Side-chain replacements in a minibinder against an Lcl C-terminal domain

The site on this target, an Lcl C-terminal domain-containing protein from Alphaproteobacteria, presents aromatic rings among charged and polar groups on its strands and loops. A binder must cover the rings without stranding their polar neighbours away from water. Structures and changes in binding were computational predictions, and none was checked by experiment.

Target sequence: MRPFKLKNNFIHKLQKKKYYLIIIILLNISTNNLNANNYLYEKDHLILDLKNNIYWLRCSVGQIWNNGSCSGKAVKLNMKQVQQAKKIAKKDLGGNWRLPTRKELESIVCKKCNIPKINDIYFPNTPYEPFWTGDKNGWSKRFYWSVNFFTGHTFGRFTPEIPNFVRFVKEK

Starting binder, a helical protein of 75 residues: MTEDEKKAEELIEEAEEILEEAKELHKNGELTDDMVQATEMKNHKLMKELKKLGGAEEVEELADENEELYDEIDS

Every replacement was made in the binder. Each trial was built on and compared with the current lead, the best design up to that point.

Trial 1. E16D and G54A were made together. Glu16, in helix 1, formed a salt bridge with target Arg2, while the loop residue Gly54 had no stable target contact. The variant ranked far worse. It could not be placed reliably on the target, so its contacts are unknown. Aspartate may have been too short, or alanine may have strained a turn suited to glycine, but the two effects were not separated.

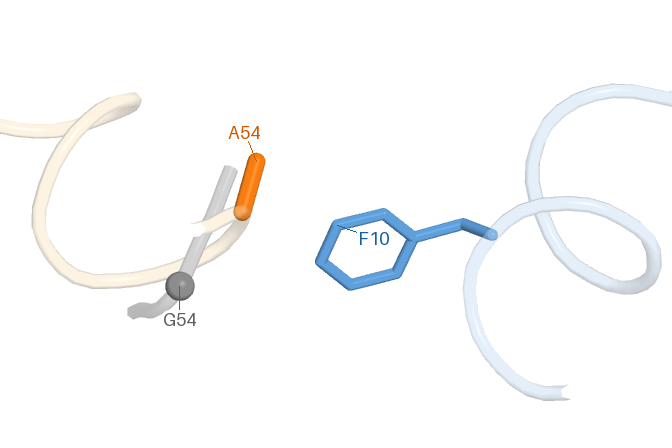
G54A near target Phe10, overlaid on the earlier pose, with the old side chain gray, the new one orange and target residues blue. Here and below, any dashes link polar atoms that lie close in one sampled model; only those that persist from model to model count as bonds in the text.

Trial 2. E40Y replaced a helix 2 glutamate that lay against target Phe155 and Phe158. The ranking was essentially unchanged, and the starting design remained the current lead. Tyr40 touched both rings and added a hydrogen bond to target Asn148. Binder Gln37 and Met41, however, lost their packing against target Arg157 and Ile162, respectively, which may have offset any gain.

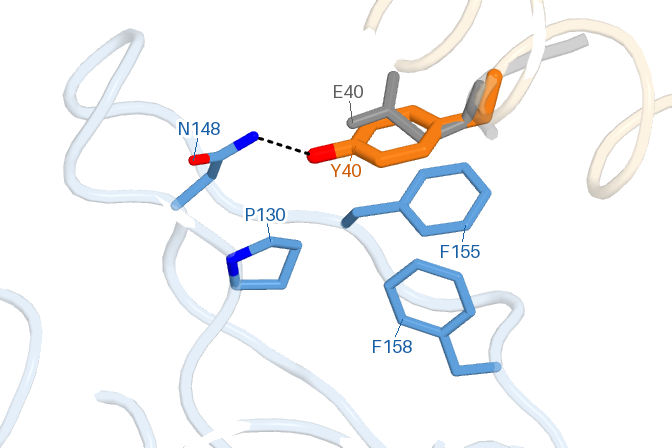
E40Y with target Pro130, Asn148, Phe155 and Phe158.

Trial 3. Q37W changed a helix 2 glutamine that contacted target Arg157, Phe158 and Ile162 and hydrogen-bonded to the backbone of Thr159. This variant was expected to be a weaker binder. No reliable binding arrangement emerged. The bulky indole probably could not fit where the slender amide had reached the target backbone.

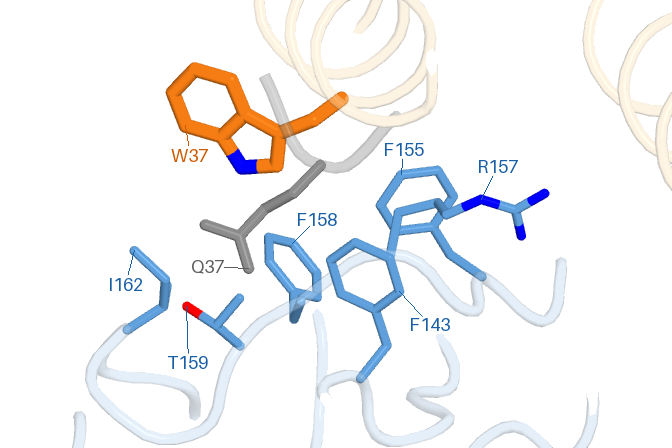
Q37W with target Arg157, Phe158, Thr159 and Ile162.

Trial 4. Q37S shortened the same glutamine, and Y70L replaced a helix 3 tyrosine resting on target Phe155. Together they ranked far worse, and the position of the binder became uncertain. Serine may have fallen short of the target backbone, and leucine may have matched the ring less well, though neither can be blamed alone.

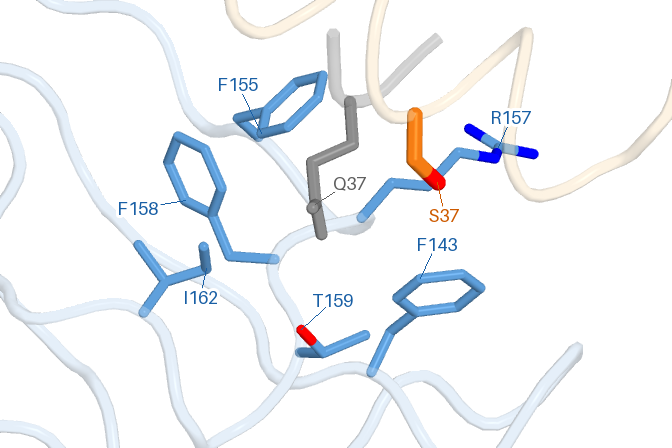
Q37S, overlaid on the earlier pose, with target Arg157, Phe158, Thr159 and Ile162.

Trial 5. E67Q neutralized a helix 3 glutamate that touched target His153 and hydrogen-bonded to it. The design ranked better and became the current lead. Gln67 stayed against His153, while binder Asp64 took over the hydrogen bond. Some helix 2 packing was lost, including that of Glu40 against target Phe158. Removing a charge from a very acidic helix may have eased repulsion or lowered the cost of burying this position.

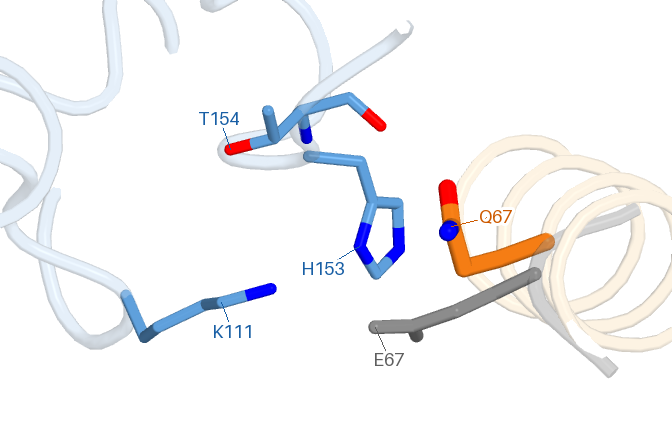
E67Q with target Lys111, His153 and Thr154.

Trial 6. E40Y was made in the design carrying Gln67, where Glu40 touched only target Phe155. The result was expected to be a stronger binder and was carried forward. Tyr40 contacted Phe155 and Phe158 and hydrogen-bonded to target Asn148. Binder Gln67 gained a hydrogen bond to the backbone of target Thr154, and binder Asp74 gained one to target Asn137. The backbone partner of binder Gln37 switched from target Thr159 to Arg157. Tyrosine plausibly suits a spot needing both a ring and a polar tip, but the contrast with trial 2 suggests that its benefit depended on the surrounding residues.

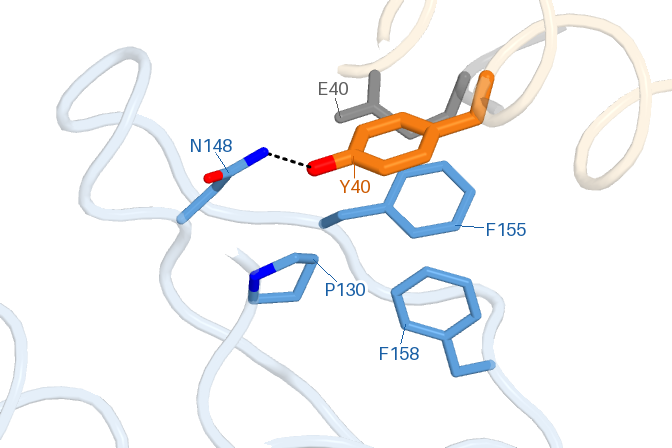
E40Y beside target Pro130, Asn148, Phe155 and Phe158.

Trial 7. E60D shortened the helix 3 acid that paired with target Lys117. The variant ranked about level with the current lead and was not kept. Asp60 made the same salt bridge, probably because the flexible lysine could accommodate either length.

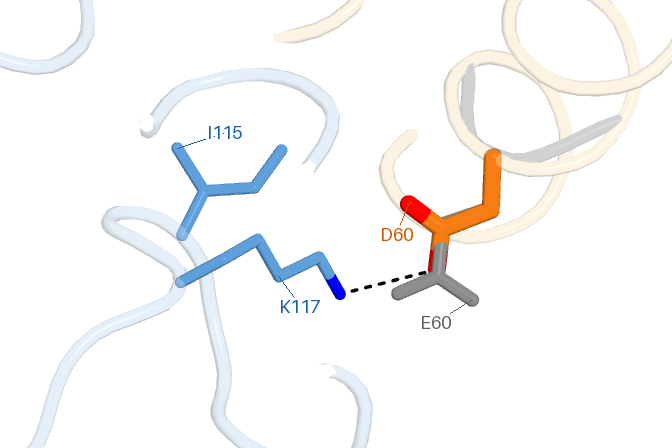
E60D with target Ile115 and Lys117, the old binder overlaid on the new pose.

Trial 8. Y40V and K48M altered two helix 2 positions. Tyr40 had engaged target Asn148, Phe155 and Phe158, while Lys48 lay along target Tyr128, Glu129 and Phe150 and formed a salt bridge with the glutamate. The pair ranked far worse. Val40 still touched both phenylalanines but offered no hydrogen bond, and Met48 retained only Phe150. Binder His44 and Asp74 also lost their hydrogen bonds to target Glu129 and Asn137. Nonpolar contact apparently could not substitute for this polar network, although the share of each replacement was unresolved.

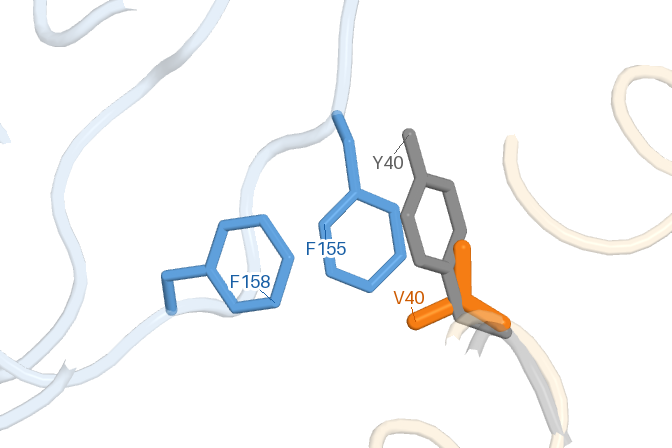
Y40V with target Phe155 and Phe158, the old binder overlaid on the new pose.

Trial 9. Q37K replaced the glutamine that now hydrogen-bonded to the backbone of target Arg157. The variant was expected to be a much weaker binder, and no dependable pose was obtained. A positive charge near the arginine may have been unfavorable. Taken with the tryptophan and serine variants, the result suggests a need for a neutral polar group of glutamine's length.

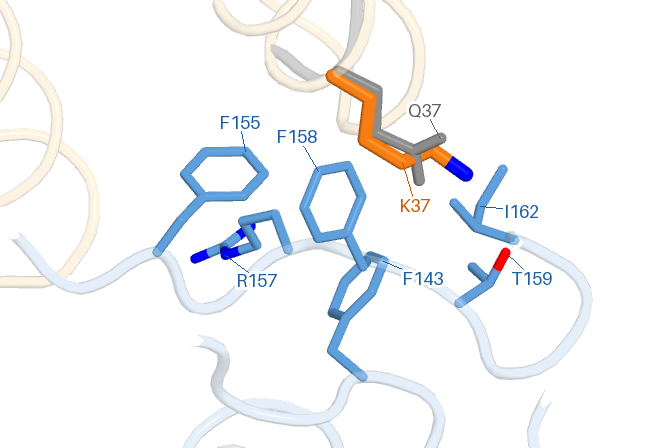
Q37K, overlaid on the earlier pose, with target Arg157, Phe158, Thr159 and Ile162.

Trial 10. Y40Q exchanged the tyrosine touching target Asn148, Phe155 and Phe158 for a flexible amide. This single replacement ranked far worse. Gln40 reached both rings but made no hydrogen bond to Asn148, and binder Asp74 lost its bond to target Asn137. Since valine had also touched both rings, contact alone seemed insufficient. Tyrosine's broad face and the reach of its hydroxyl probably mattered in this background.

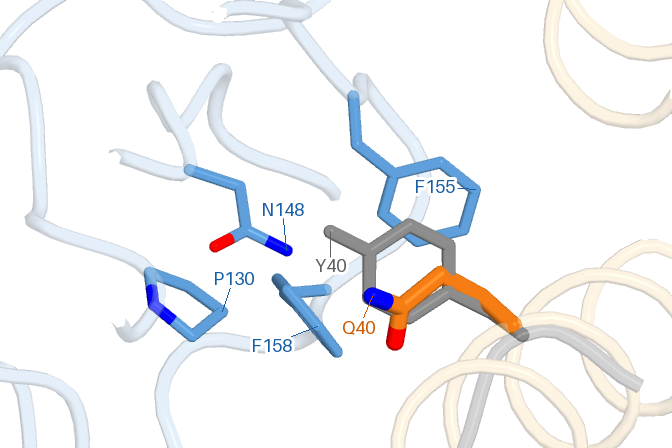
Y40Q with target Pro130, Asn148, Phe155 and Phe158.

Trial 11. E16Q and E65M removed acids from helices 1 and 3. Both had paired with target Arg2 in the starting design, but neither held a stable contact in the current lead. The ranking hardly moved, and the replacements were dropped. The binder shifted, with Gln16 meeting target Leu6 and Met65 only grazing it, suggesting that these positions contributed little at this stage.

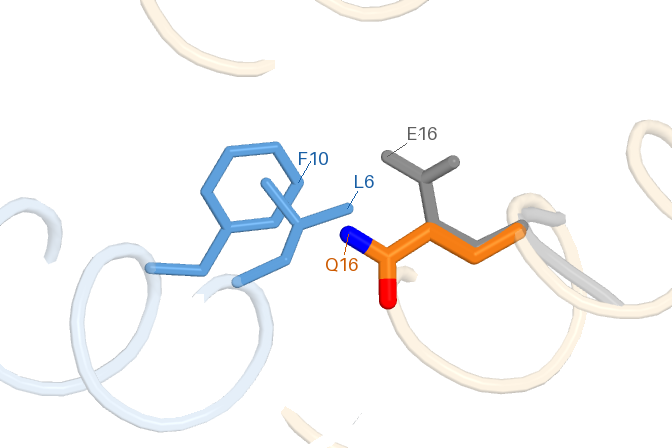
E16Q with target Leu6 and Phe10, the old binder overlaid on the new pose.

Trial 12. Q67R changed the glutamine that rested on target His153 and hydrogen-bonded to the Thr154 backbone. A weaker binder was expected to result. Arg67 still touched His153, but it lost the backbone bond and came close to target Lys111. Binder Asp64 lost its hydrogen bond to His153, and binder Asp74 lost contact with target Asn137 and Trp145. Repulsion between the positive charges may have unsettled this stretch of helix 3.

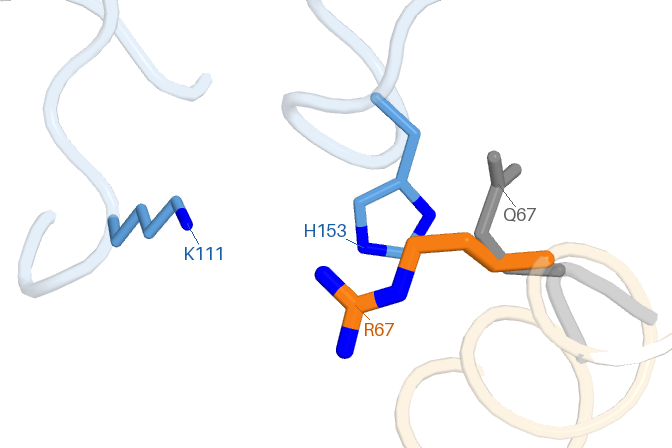
Q67R with target Lys111 and His153, the old binder overlaid on the new pose.

Trial 13. E9L, in helix 1, and E58R, in helix 3, replaced glutamates with no persistent target contact. The variant ranked better, and both replacements entered the current lead. Neither new residue engaged the target steadily, so the contacts did not explain the gain. A less negative net charge or an effect on the binder's own fold is possible, and neither replacement was tested alone.

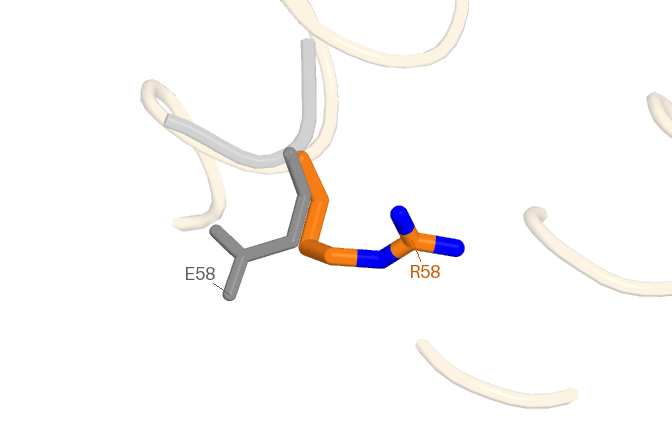
E58R, with no target residue close enough to be drawn.

Trial 14. D33Y and M41Y were combined in helix 2. Asp33 had a hydrogen bond to target Ser140, contact with Phe143 and a salt bridge with Arg157, while Met41 leaned on target Phe158. The combination was expected to be a much weaker binder. Tyr33 lay against target Phe143, Arg157 and Thr159 without either polar interaction, and Tyr41 stayed on Phe158. The salt bridge from binder Asp34 to target Arg142 disappeared, as did the packing of binder Lys48 against target Glu129. Added bulk at either position may have disturbed the seating of the helix.

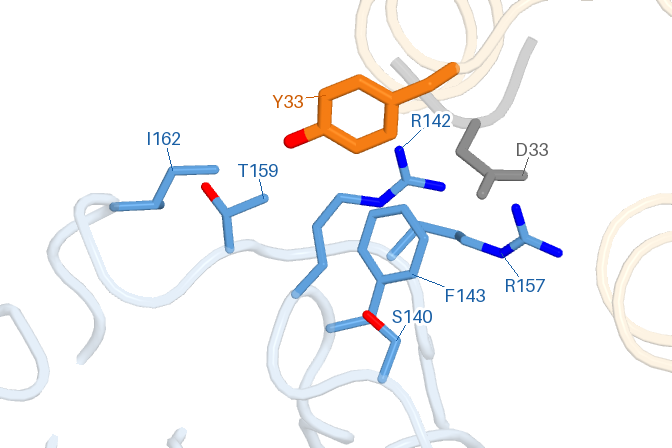
D33Y with target Ser140, Arg142, Phe143, Arg157 and Thr159.

Trial 15. M47D put an acid in place of the helix 2 methionine lying on target Phe150. It ranked worse than the current lead. Asp47 remained beside the ring, where a short, strongly hydrated carboxylate was probably a poor substitute for a pliable nonpolar chain.

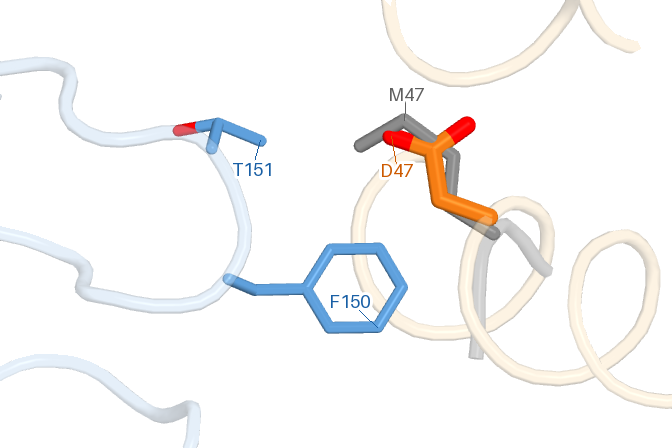
M47D with target Phe150 and Thr151.

Trial 16. D33F alone replaced the aspartate that engaged target Ser140, Phe143 and Arg157. Predicted binding was about the same, and Asp33 was retained. Phe33 contacted Phe143 and Arg157, and binder Met41 gained contact with target Ile162, so packing may have compensated for the lost polar bonds. Tolerance of this ring suggests that the decline in trial 14 arose from Tyr41, the Tyr33 hydroxyl or the pairing of the two tyrosines.

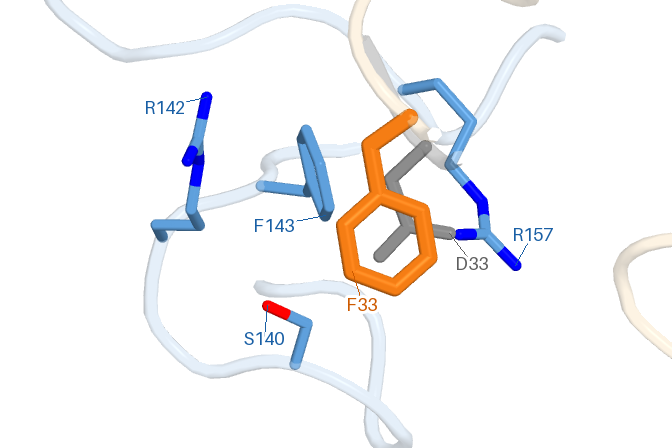
D33F with target Ser140, Arg142, Phe143 and Arg157.

Trial 17. K51F replaced a helix 2 lysine that lay against target Ile115 and Phe150. The design ranked better and became the current lead. Phe51 kept both contacts and added target Tyr128, while the hydrogen bond from binder Gln37 returned to the backbone of target Thr159. A phenyl ring probably covered this hydrophobic patch more fully than lysine, without bringing a charge to it.

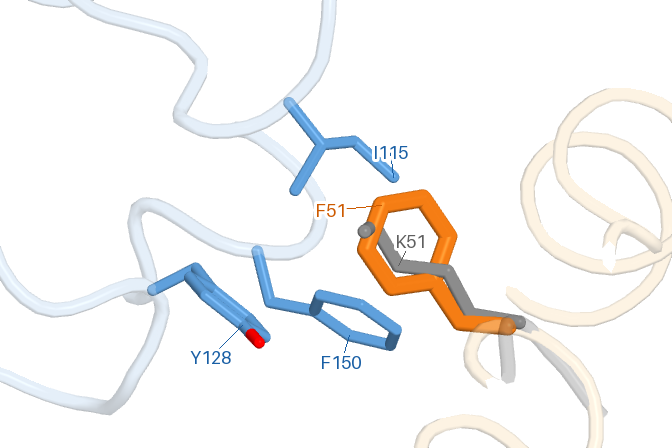
K51F with target Ile115, Tyr128 and Phe150.

The design from trial 17 was the best overall, carrying E9L, E40Y, K51F, E58R and E67Q. It ranked far better than the starting design, and its interface was predicted with confidence.

Final sequence: MTEDEKKALELIEEAEEILEEAKELHKNGELTDDMVQATYMKNHKLMKELFKLGGAERVEELADENQELYDEIDS

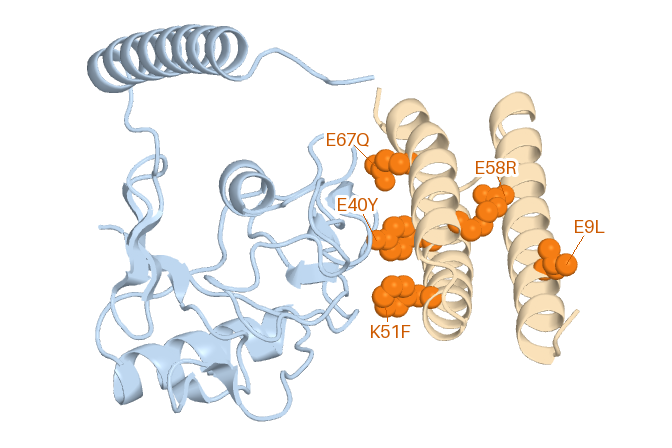
The final complex, with the target pale blue, the binder pale orange and side chains that differ from the start as orange spheres.

The predictions favor a binder whose helices 2 and 3 cover two aromatic regions of the target. Around target Phe150, they favor nonpolar side chains, with methionine at binder position 47 and phenylalanine at 51. At target Phe155 and Phe158, they favor a tyrosine at position 40 that also reaches target Asn148, a benefit seen only once Gln67 was present. Neutral glutamines able to bond to the target backbone are preferred at 37 and 67. Binder His44 and Tyr70 also sit in the modelled interface, as do salt bridges from binder Asp34, Lys48 and Asp74 to target Arg142, Glu129 and Arg157, although none of these was tested singly. Position 60 accepts either acid, and position 33 accepts aspartate or phenylalanine. The predictions disfavor tryptophan or lysine at 37, arginine at 67, aspartate at 47, paired tyrosines at 33 and 41, and loss of the tyrosine at 40.